# Mutating an antibody Fv against a fungal RRM domain-containing protein

The target was an RRM domain-containing protein from Basidiomycota.

Target sequence: MPDKYQPPNKILFIQNLPENAGKDALEVLFKQYPNLVEVRTIPGRSNTTFVEYVDATSSGVAKDALHNYKFDGKHKIKVTFAKQ

Starting Fv, with VH and VL each numbered sequentially: VH: DVQLQESGPSLVKPSQTLSLTCSVTGDSITNQKWSWIRKFPGNRLEYMGYVRNEDDTDYNPSLKSRISITRDTSKNQYYLDLNSVTTEDTATYYCANLALYYWGQGTLVTVSA VL: DIVLTQSPATLSVTPGNSVSLSCRASQSISGYIHWYQQKSHESPRLLIKYANTLNSGIPSRFRGRGRGTRFRLSINSVETEDFGMYFCQQKPDDLYTFGGGTKLEIK

Predicted structure:
């Protein structure tokens, strides 16, 4: 299955982030949706991040809302459920 | 509590532009996707499109030539403009935030000479 | 484009009996399907999220199942308040898609 069709998971995988998308900016964006637990940046990989919610229902709300969001006005971010 | 309320004319003449407003209370419309959906007399639902901001808007391909969805964050409202209507555009129009599962009550718009 | 095909178009049932409604996707959508109920003169009501998760406040007689391309909504022991339209819905991209609906009516 393509990764955009992964089973629901409380953890989201975020791709296509612009270089200047810092942890603080990501927290502001994802905190708009209920039950955010953590934004987990990956050292050395500035274009991807994991975002965790309390459960898959909460992460699903954020995924539906933020997939293809233009964080910098140019690049569409990709939001998918993380692989187990 | 977030509430969505549709408003606008209930009767529009063919060839005119159908214009509707969705007023949102209880939360800011900034940075979220706000949609329009319509229900035809035969009970078929059609997703029309969404707006998040001026750079993040998209429409059902069947409507793309004549639809515009816009917003005004200072009024906390978003809008539907559907150009060149025909009697086939007669439907109940809903505003919605489908990610958060919020729906307005719907407003019936009849297109008739 | 992913098409959702619901069947049957109309389902007549005597209250107390159980029914199963079908939604088929033209290509795999994993479990990314939601089910809505819509009664006359009401807004759509969310019943089931992500194929099988019951929405808060929805009676346990409603159950969703399936994955991939084939999904079903079951109603155990139909009550008179359950008559109305049922829609499946999914979002493969930025835009949402609804199925054509199943009308549940009294036999």
């Amino acid at each position: 299955m393509p990764d955009k069709y992964q089973p629901p998971n409380k953890i989201l995988f975020i791709q296509n982030l612009p270089e200047n998308a810092g942890k603080d900016a990501l927290e502001v964006l994802f905190k708009q949706y209920p039950n955010l637990v953590e934004v987990r940046t990956i050292p050395g990989r500035s274009n991807t991040t994991f975002v965790e919610y309390v459960d898959a229902t909460s992460s699903g709300v954020a995924k539906d809302a933020l997939h293809n969001y233009k964080f910098d006005g140019k690049h569409k971010i990709k939001v998918t459920f993380a692989k187990q | 509590d977030v509430q969505l309320q549709e408003s606008g004319p209930s009767l529009v003449k063919p060839s005119q532009t159908l214009s509707l407003t969705c007023s949102v209370t209880g939360d800011s419309i900034t940075n979220q996707k706000w949609s329009w959906i319509r229900k035809f007399p035969g009970n078929r639902l059609e997703y029309m499109g969404y707006v998040r901001n001026e750079d993040d808007t998209d429409y059902n391909p069947s409507l793309k030539s004549r639809i515009s969805i816009t917003r005004d964050t200072s009024k906390n409202q978003y809008y539907l403009d559907l150009n060149s209507v025909t009697t086939e555009d007669t439907a109940t129009y809903y505003c919605a935030n489908l990610a958060l599962y919020y729906w307005g009550q719907g407003t019936l718009v009849t297109v008739s000479a | 484009d992913i098409v959702l095909t619901q069947s049957p178009a109309t389902l007549s049932v005597t209250p107390g009996n159980s029914v199963s409604l079908s939604c088929r996707a033209s290509q795999s959508i994993s479990g990314y399907i939601h089910w809505y109920q819509q009664k006359s003169h009401e807004s759509p009501r969310l019943l089931i999220k992500y194929a099988n998760t019951l929405n808060s406040g929805i009676p346990s007689r409603f159950r969703g199942r399936g994955r991939g391309t084939r999904f079903r909504l079951s109603i155990n022991s139909v009550e008179t308040e359950d008559f109305g339209m049922y829609f499946c819905q999914q979002k493969p991209d930025d835009l949402y898609t609804f199925g054509g609906g199943t009308k549940l009516e009294i036999k």

Every structure here was computed, and every verdict on binding was a prediction from a modeled interface score, not a measurement.

## Step 1: VL tyrosine 32 to glutamine

This mutation was superior by the score and gave us a new incumbent. In CDR-L1, the tyrosine had lain against the target's Tyr5, Gln6, Lys63 and Phe81. Glutamine kept a hydrogen bond to the Gln6 backbone, still touched Phe81, and added a hydrogen bond to Lys63. A slimmer polar side chain probably suited this mixed surface, and VL Ile2, Ser30 and Tyr50 also gained contacts.

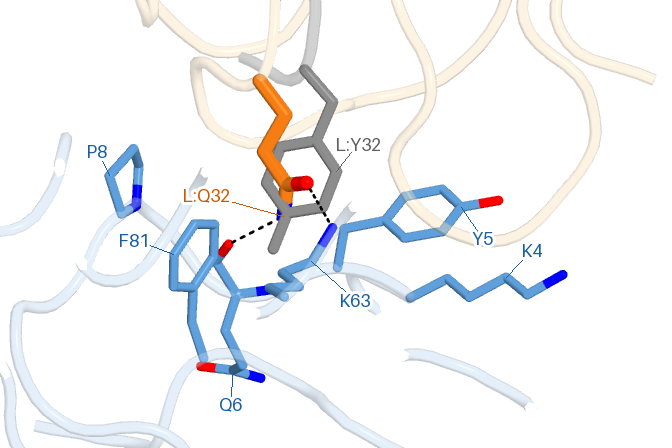
VL tyrosine 32 to glutamine near target Gln6, Lys63 and Phe81, with the old side chain gray, the new one orange and target residues blue. Only one of the repeated predictions is pictured each time, with dashes for its possible hydrogen bonds; the description keeps to bonds found in a majority of the models.

## Step 2: VH glutamine 32 to glycine, VL aspartate 94 to glutamate

The pair was superior by the score, so we carried both forward. In the incumbent, VL Asp94 of CDR-L3 had no stable contact. Glutamate, one carbon longer, reached target Asn68 and hydrogen-bonded to it. VH position 32 only grazed target Tyr33 either way, but its CDR-H1 neighbors gained hydrogen bonds: VH Asn31 to target Gln32, and VH Lys33 to the target's Asp64 backbone. Either mutation could have supplied the benefit.

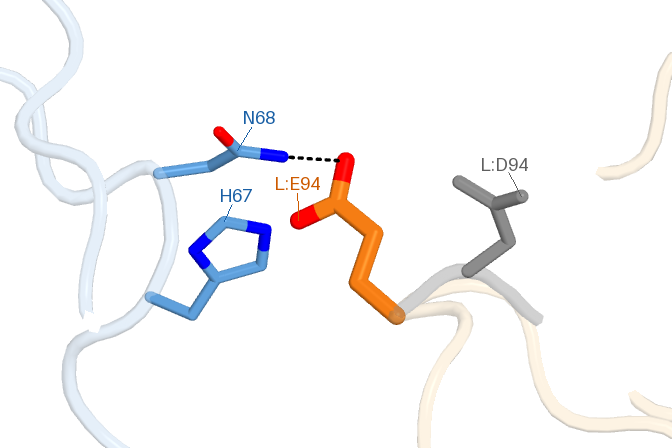
VL aspartate 94 to glutamate beside target His67 and Asn68.

## Step 3: VH arginine 52 to lysine, VL tyrosine 96 to methionine

By the score, this variant was inferior to the incumbent. In CDR-H2, VH Arg52 had hydrogen-bonded to the target backbone at Ala65, His67 and Asn68 while resting against Tyr69. Lysine kept the charge but engaged only Asn68, perhaps for want of arginine's broad, branched tip. VL Met96 also gave up the tyrosine's faint contact with target Asp64.

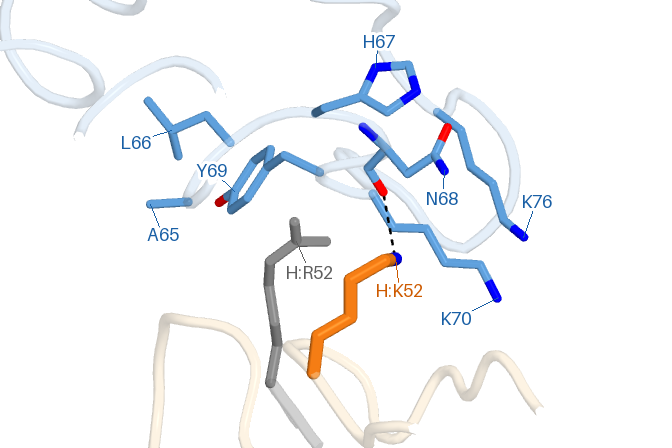
VH arginine 52 to lysine near target Ala65, His67, Asn68 and Tyr69.

## Step 4: VL proline 92 to leucine

Leucine proved superior by the score and joined the incumbent. At this CDR-L3 position, proline had touched only target Tyr5, whereas leucine reached Lys4 too. A lysine has a long hydrocarbon stem, and covering it alongside an aromatic ring plausibly outweighed the few contacts lost elsewhere.

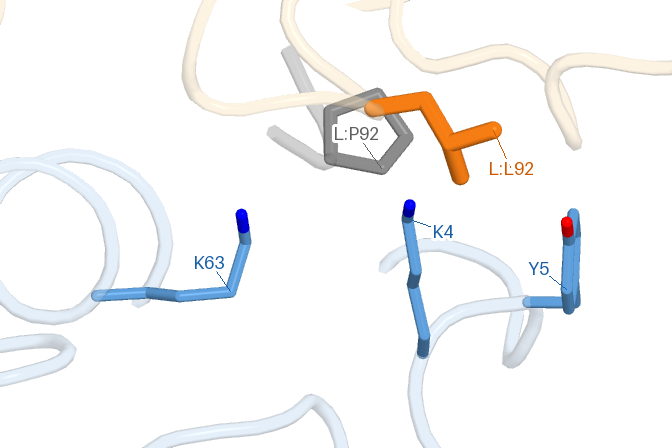
VL proline 92 to leucine beside target Lys4 and Tyr5.

## Step 5: VL glutamine 32 to tyrosine, VL threonine 53 to isoleucine

These mutations were inferior by the score, and the incumbent stayed. Restoring tyrosine preserved the contacts with target Gln6 and Phe81 but removed the hydrogen bond to Lys63. In CDR-L2, VL Ile53 merely brushed target Thr57, where threonine had sat snugly, and VL Leu92 lost target Lys4. The result agreed with step 1, although the isoleucine may have contributed.

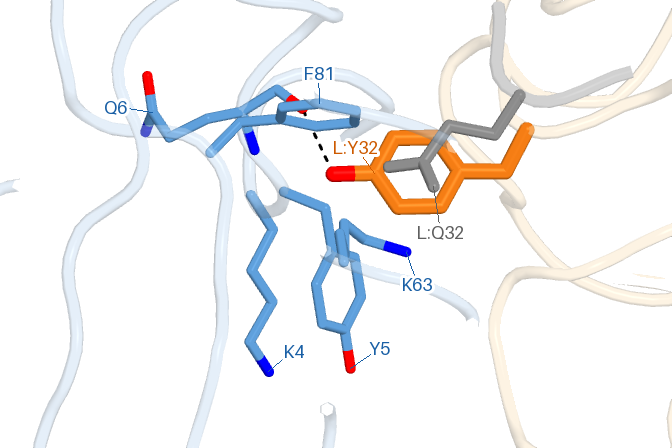
VL glutamine 32 to tyrosine near target Gln6, Lys63 and Phe81.

## Step 6: VH asparagine 31 to proline, VL aspartate 93 to threonine

Here the variant was far inferior by the score. Proline could not reproduce the hydrogen bond from VH Asn31 to target Gln32, and it may have strained CDR-H1. VL Asp93 had only skimmed target Lys4, but threonine removed both that touch and a complementary charge. Once again, VL Leu92 came away from that lysine.

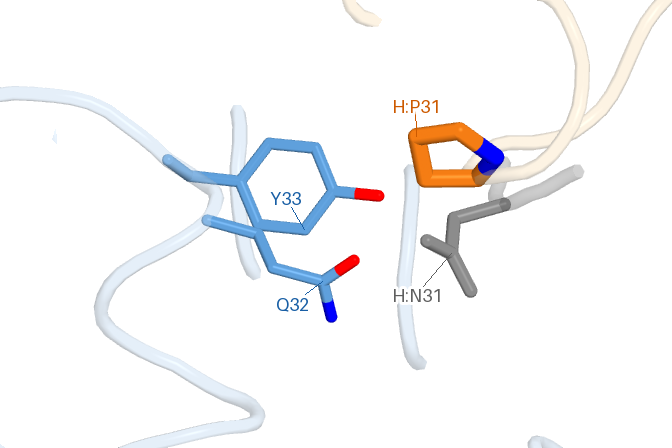
VH asparagine 31 to proline beside target Gln32 and Tyr33.

## Step 7: VH arginine 52 to phenylalanine, alanine 99 to asparagine and tyrosine 101 to isoleucine

This trio, too, was far inferior by the score. VH Phe52 covered target Ala65, Asn68 and Tyr69 but offered no backbone hydrogen bonds. In CDR-H3, VH Asn99 touched only target Asp64, where alanine had also met Ala65, and VH Ile101 lost a marginal contact with target Val61. VH Asn31 let go of target Gln32 as well. New salt bridges from VH Asp56 to target Lys70 and Lys76 evidently did not compensate.

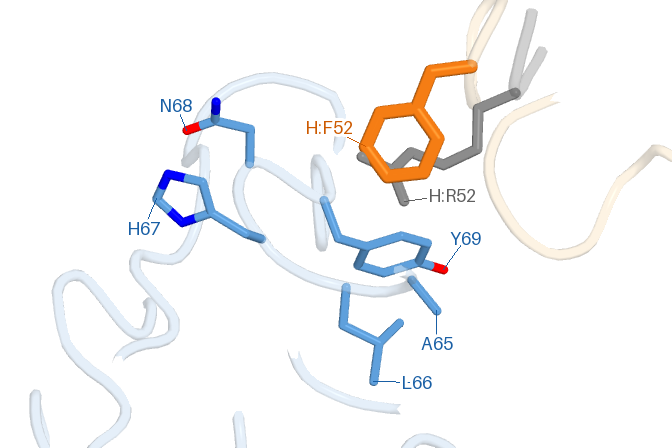
VH arginine 52 to phenylalanine near target Ala65, Asn68 and Tyr69.

## Step 8: VH aspartate 56 to phenylalanine

The score placed this mutation as inferior to the incumbent. The CDR-H2 aspartate had hardly met the target, while phenylalanine leaned against target Lys70 and Lys76. So why did more contact not help? Possibly an acid suited those two positive charges better than a ring did. A backbone hydrogen bond between VH Asp55 and target Lys70 also disappeared.

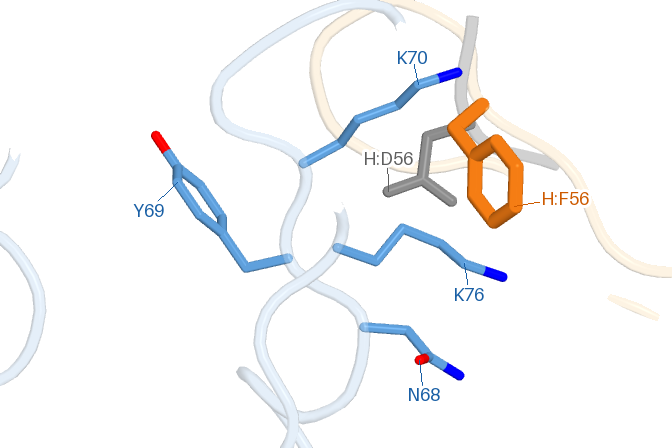
VH aspartate 56 to phenylalanine beside target Lys70 and Lys76.

## Step 9: VL serine 30 to phenylalanine, VL tyrosine 50 to aspartate

Together these were far inferior by the score. VL Tyr50 in CDR-L2 had spanned target Pro8, Thr57, Gly60 and Phe81, and aspartate engaged only Thr57. VL Phe30 traded serine's hydrogen bond to the target's Tyr5 backbone for contact with Pro7 and Pro8. The pose shifted, rearranging even VH contacts. Removing a ring from a largely nonpolar patch was a likely, though not isolated, cause.

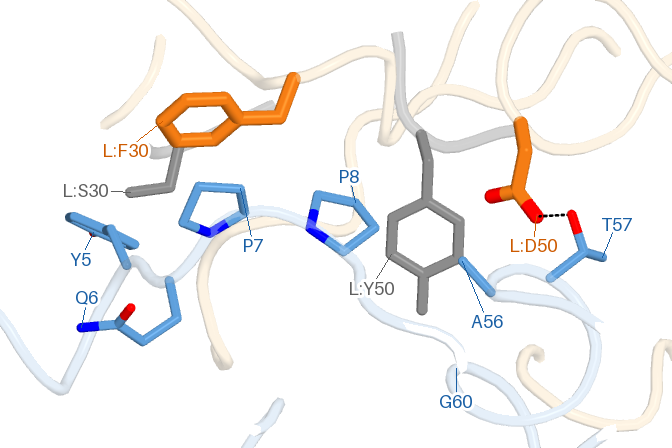
VL tyrosine 50 to aspartate and serine 30 to phenylalanine near target Tyr5, Pro7, Pro8 and Thr57.

## Step 10: VH aspartate 56 to leucine, VH alanine 99 to glycine, VL leucine 92 to phenylalanine

The combination came out far inferior by the score. VH Gly99 made a backbone hydrogen bond to target Asp64 but lacked the methyl group that had nestled against Asp64 and Ala65. VH Leu56 shed a charge while remaining peripheral, and VL Phe92 kept leucine's partners. With VH Lys33 also losing its bond to target Asp64, the center of the interface may have loosened.

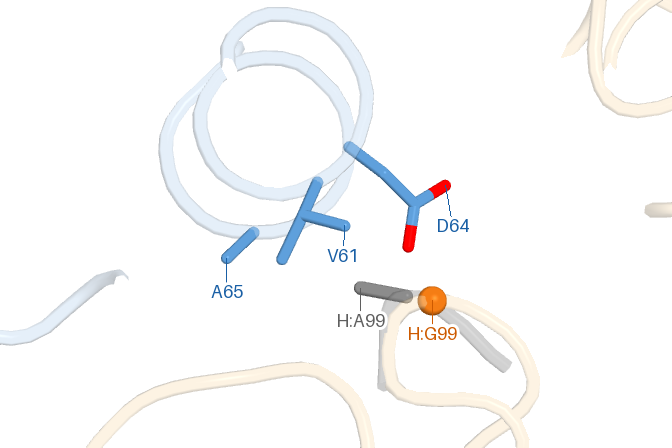
VH alanine 99 to glycine near target Val61, Asp64 and Ala65.

## Step 11: VL serine 30 to asparagine

Even this conservative mutation was inferior by the score. Like serine, asparagine lay against target Tyr5 and hydrogen-bonded to its backbone, so the local contacts did not explain the result. Our one clue was that VL Leu92 lost target Lys4, perhaps because the larger side chain nudged that segment.

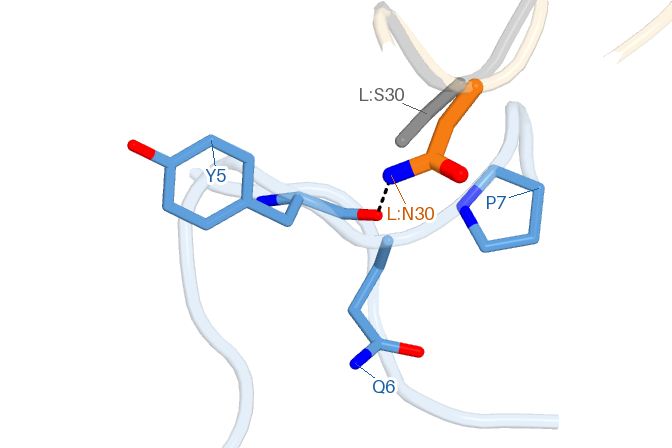
VL serine 30 to asparagine beside target Tyr5, Gln6 and Pro7.

## Step 12: VH arginine 52 to methionine, VL isoleucine 33 to leucine, VL lysine 49 to isoleucine

This variant was superior by the score, and all three mutations entered the incumbent. VH Met52 gave up arginine's backbone hydrogen bonds and settled against target Asn68 and Tyr69. Meanwhile, VH Lys33 bonded to the target backbone at His67, and VH Asn53 did so at Lys70. In the framework, VL Ile49 kept lysine's contact with target Thr57, while VL position 33 remained out of contact.

Removing two positive charges from the edges of these contacts may have helped, but no single mutation could take the credit. Notice that the gain came despite losing the bond from VL Gln32 to target Lys63.

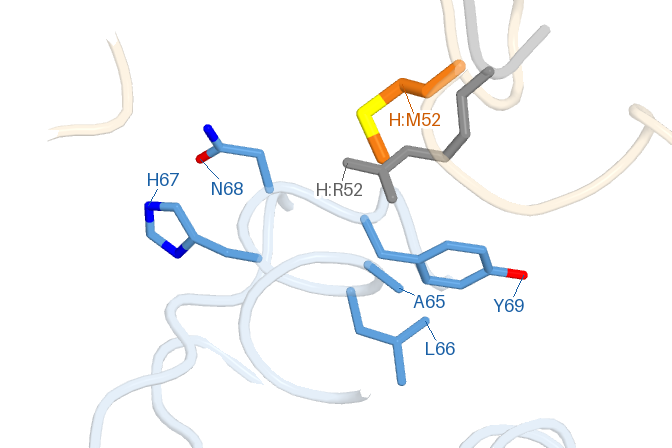
VH arginine 52 to methionine near target Ala65, His67, Asn68 and Tyr69.

## Step 13: VH glycine 32 to serine, VH glutamate 54 to aspartate, VL tyrosine 96 to phenylalanine

The result was about level by the score, so we kept the incumbent. VH Ser32 added a backbone hydrogen bond with target Tyr33, and VH Asp54 added a salt bridge to target Lys70, which glutamate had simply touched. VL position 96 stayed marginal. Exposed polar bonds compete with water, which may be why these brought no clear gain.

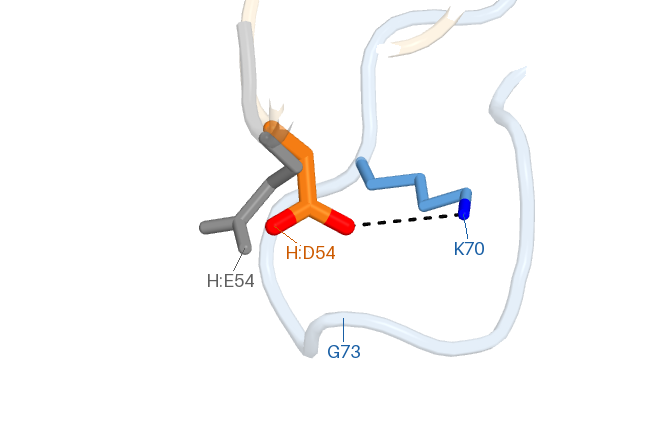
VH glutamate 54 to aspartate near target Lys70 and Gly73.

## Step 14: VH tyrosine 50 to proline, asparagine 53 to aspartate and glutamate 54 to threonine

These CDR-H2 mutations were inferior by the score. VH Asn53 had rested on target Tyr69 and bonded to the Lys70 backbone, VH Glu54 had touched that lysine, and VH Tyr50 had grazed target Asn68. None of the replacements held a lasting contact. Aspartate lacks asparagine's side-chain donor, and proline may have distorted the loop's base.

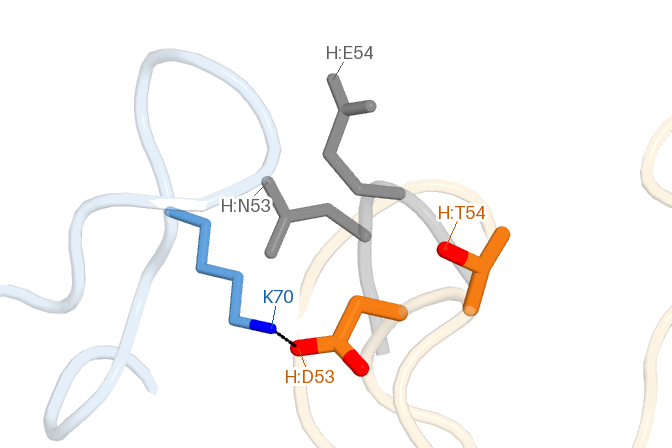
VH asparagine 53 to aspartate and glutamate 54 to threonine near target Lys70, with the old binder laid onto the new pose.

## Step 15: VH tyrosine 50 to leucine

Leucine roughly tied by the score, leaving the incumbent in place. The faint contact with target Asn68 vanished, while VL Glu94 picked up target His67. The ring therefore seemed dispensable, suggesting that step 14 had suffered from proline itself or from the other two mutations.

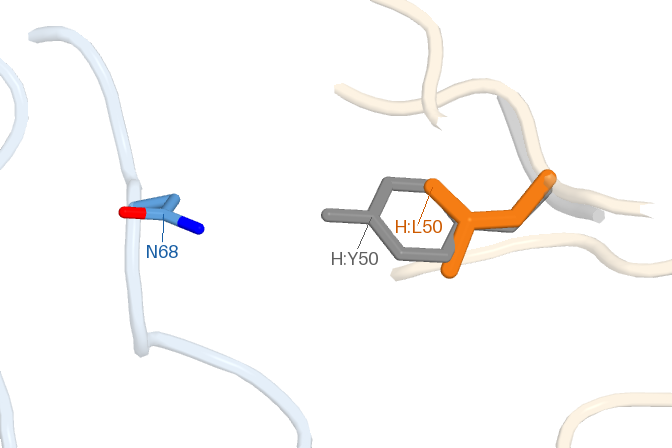
VH tyrosine 50 to leucine beside target Asn68.

## Step 16: VH alanine 99 to tyrosine, VL leucine 92 to aspartate

By the score, this pair was far inferior. The complex could not be modeled reliably, so we had only the old contacts to reason from. Tyrosine may have been too large for alanine's place against target Asp64 and Ala65, and aspartate removed the hydrophobic side chain that had covered target Lys4 and Tyr5.

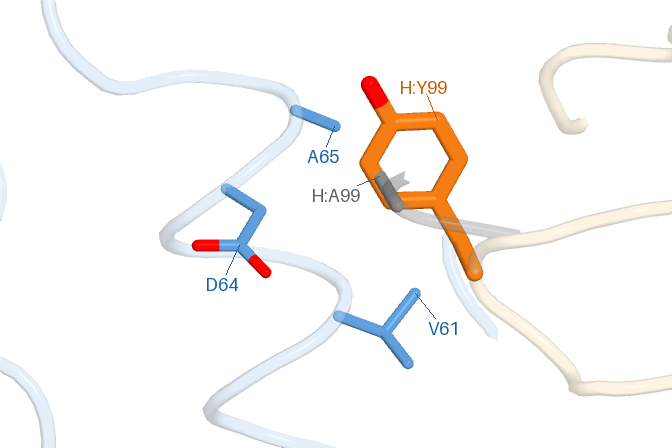
VH alanine 99 to tyrosine near target Val61, Asp64 and Ala65.

## Step 17: VH leucine 98 to histidine, VL tyrosine 50 to arginine, VL tyrosine 96 to threonine

This variant was likewise far inferior by the score, and its placement on the target was uncertain. VH Leu98 and VL Tyr96 had scarcely reached target Asp64, though they may have supported the loops. VL Tyr50 had covered target Pro8, Ala56, Gly60 and Phe81, so putting a charge there was the leading suspect.

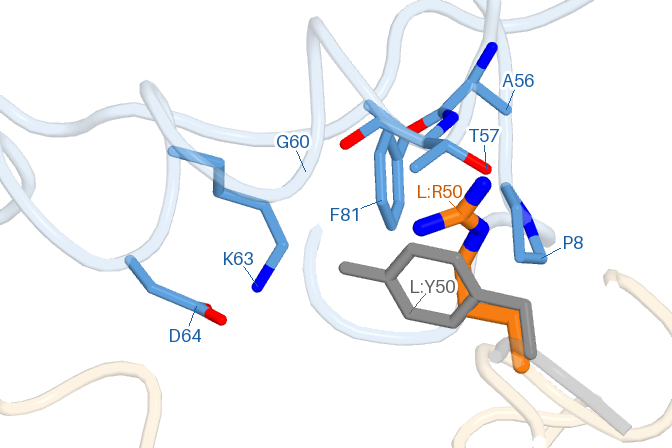
VL tyrosine 50 to arginine near target Pro8, Ala56, Gly60 and Phe81, with the variant laid onto the earlier design's pose.

## The final design

The incumbent from step 12 was the best overall, far superior to the start by the score, with a confidently predicted interface. It carried Gly32 and Met52 in VH, and Gln32, Leu33, Ile49, Leu92 and Glu94 in VL.

Final sequence: VH: DVQLQESGPSLVKPSQTLSLTCSVTGDSITNGKWSWIRKFPGNRLEYMGYVMNEDDTDYNPSLKSRISITRDTSKNQYYLDLNSVTTEDTATYYCANLALYYWGQGTLVTVSA VL: DIVLTQSPATLSVTPGNSVSLSCRASQSISGQLHWYQQKSHESPRLLIIYANTLNSGIPSRFRGRGRGTRFRLSINSVETEDFGMYFCQQKLDELYTFGGGTKLEIK

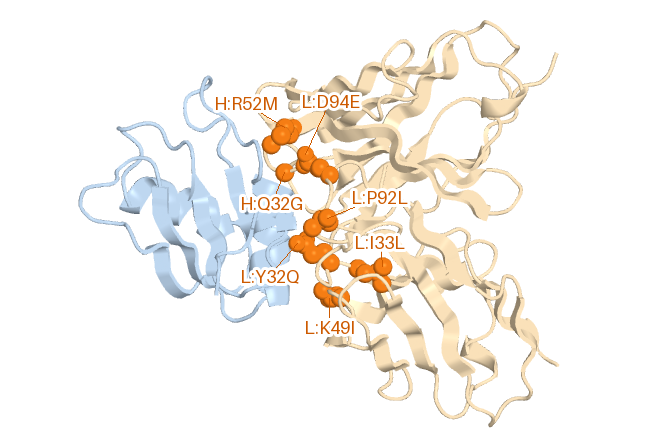
The whole final complex, with the target pale blue, the binder pale orange and side chains that differ from the start as orange spheres.

## What the target wanted from a binder

On the light-chain side, the predictions favored slim, polar VL Gln32 at the target's Gln6 backbone, small VL Ser30 beside target Tyr5, and hydrophobic VL Leu92 over target Lys4 and Tyr5. Single mutations supported those three choices. Combined mutations pointed, less firmly, to aromatic VL Tyr50 over target Pro8, Gly60 and Phe81, and to VL Glu94 reaching target Asn68.

On the heavy-chain side, the favored design set small VH Ala99 against target Asp64 and Ala65, and flexible, neutral VH Met52 against target Asn68 and Tyr69. VH Asn31, Lys33 and Asn53 supplied hydrogen bonds, and acidic VH Asp56 faced target Lys70.

The predictions argued against a ring at VH position 56 and, from combined mutations only, against a charge at VL position 50, any of the tested replacements for VH Ala99, and proline at VH position 31 or 50. Extra contacts alone were no guarantee of better predicted binding.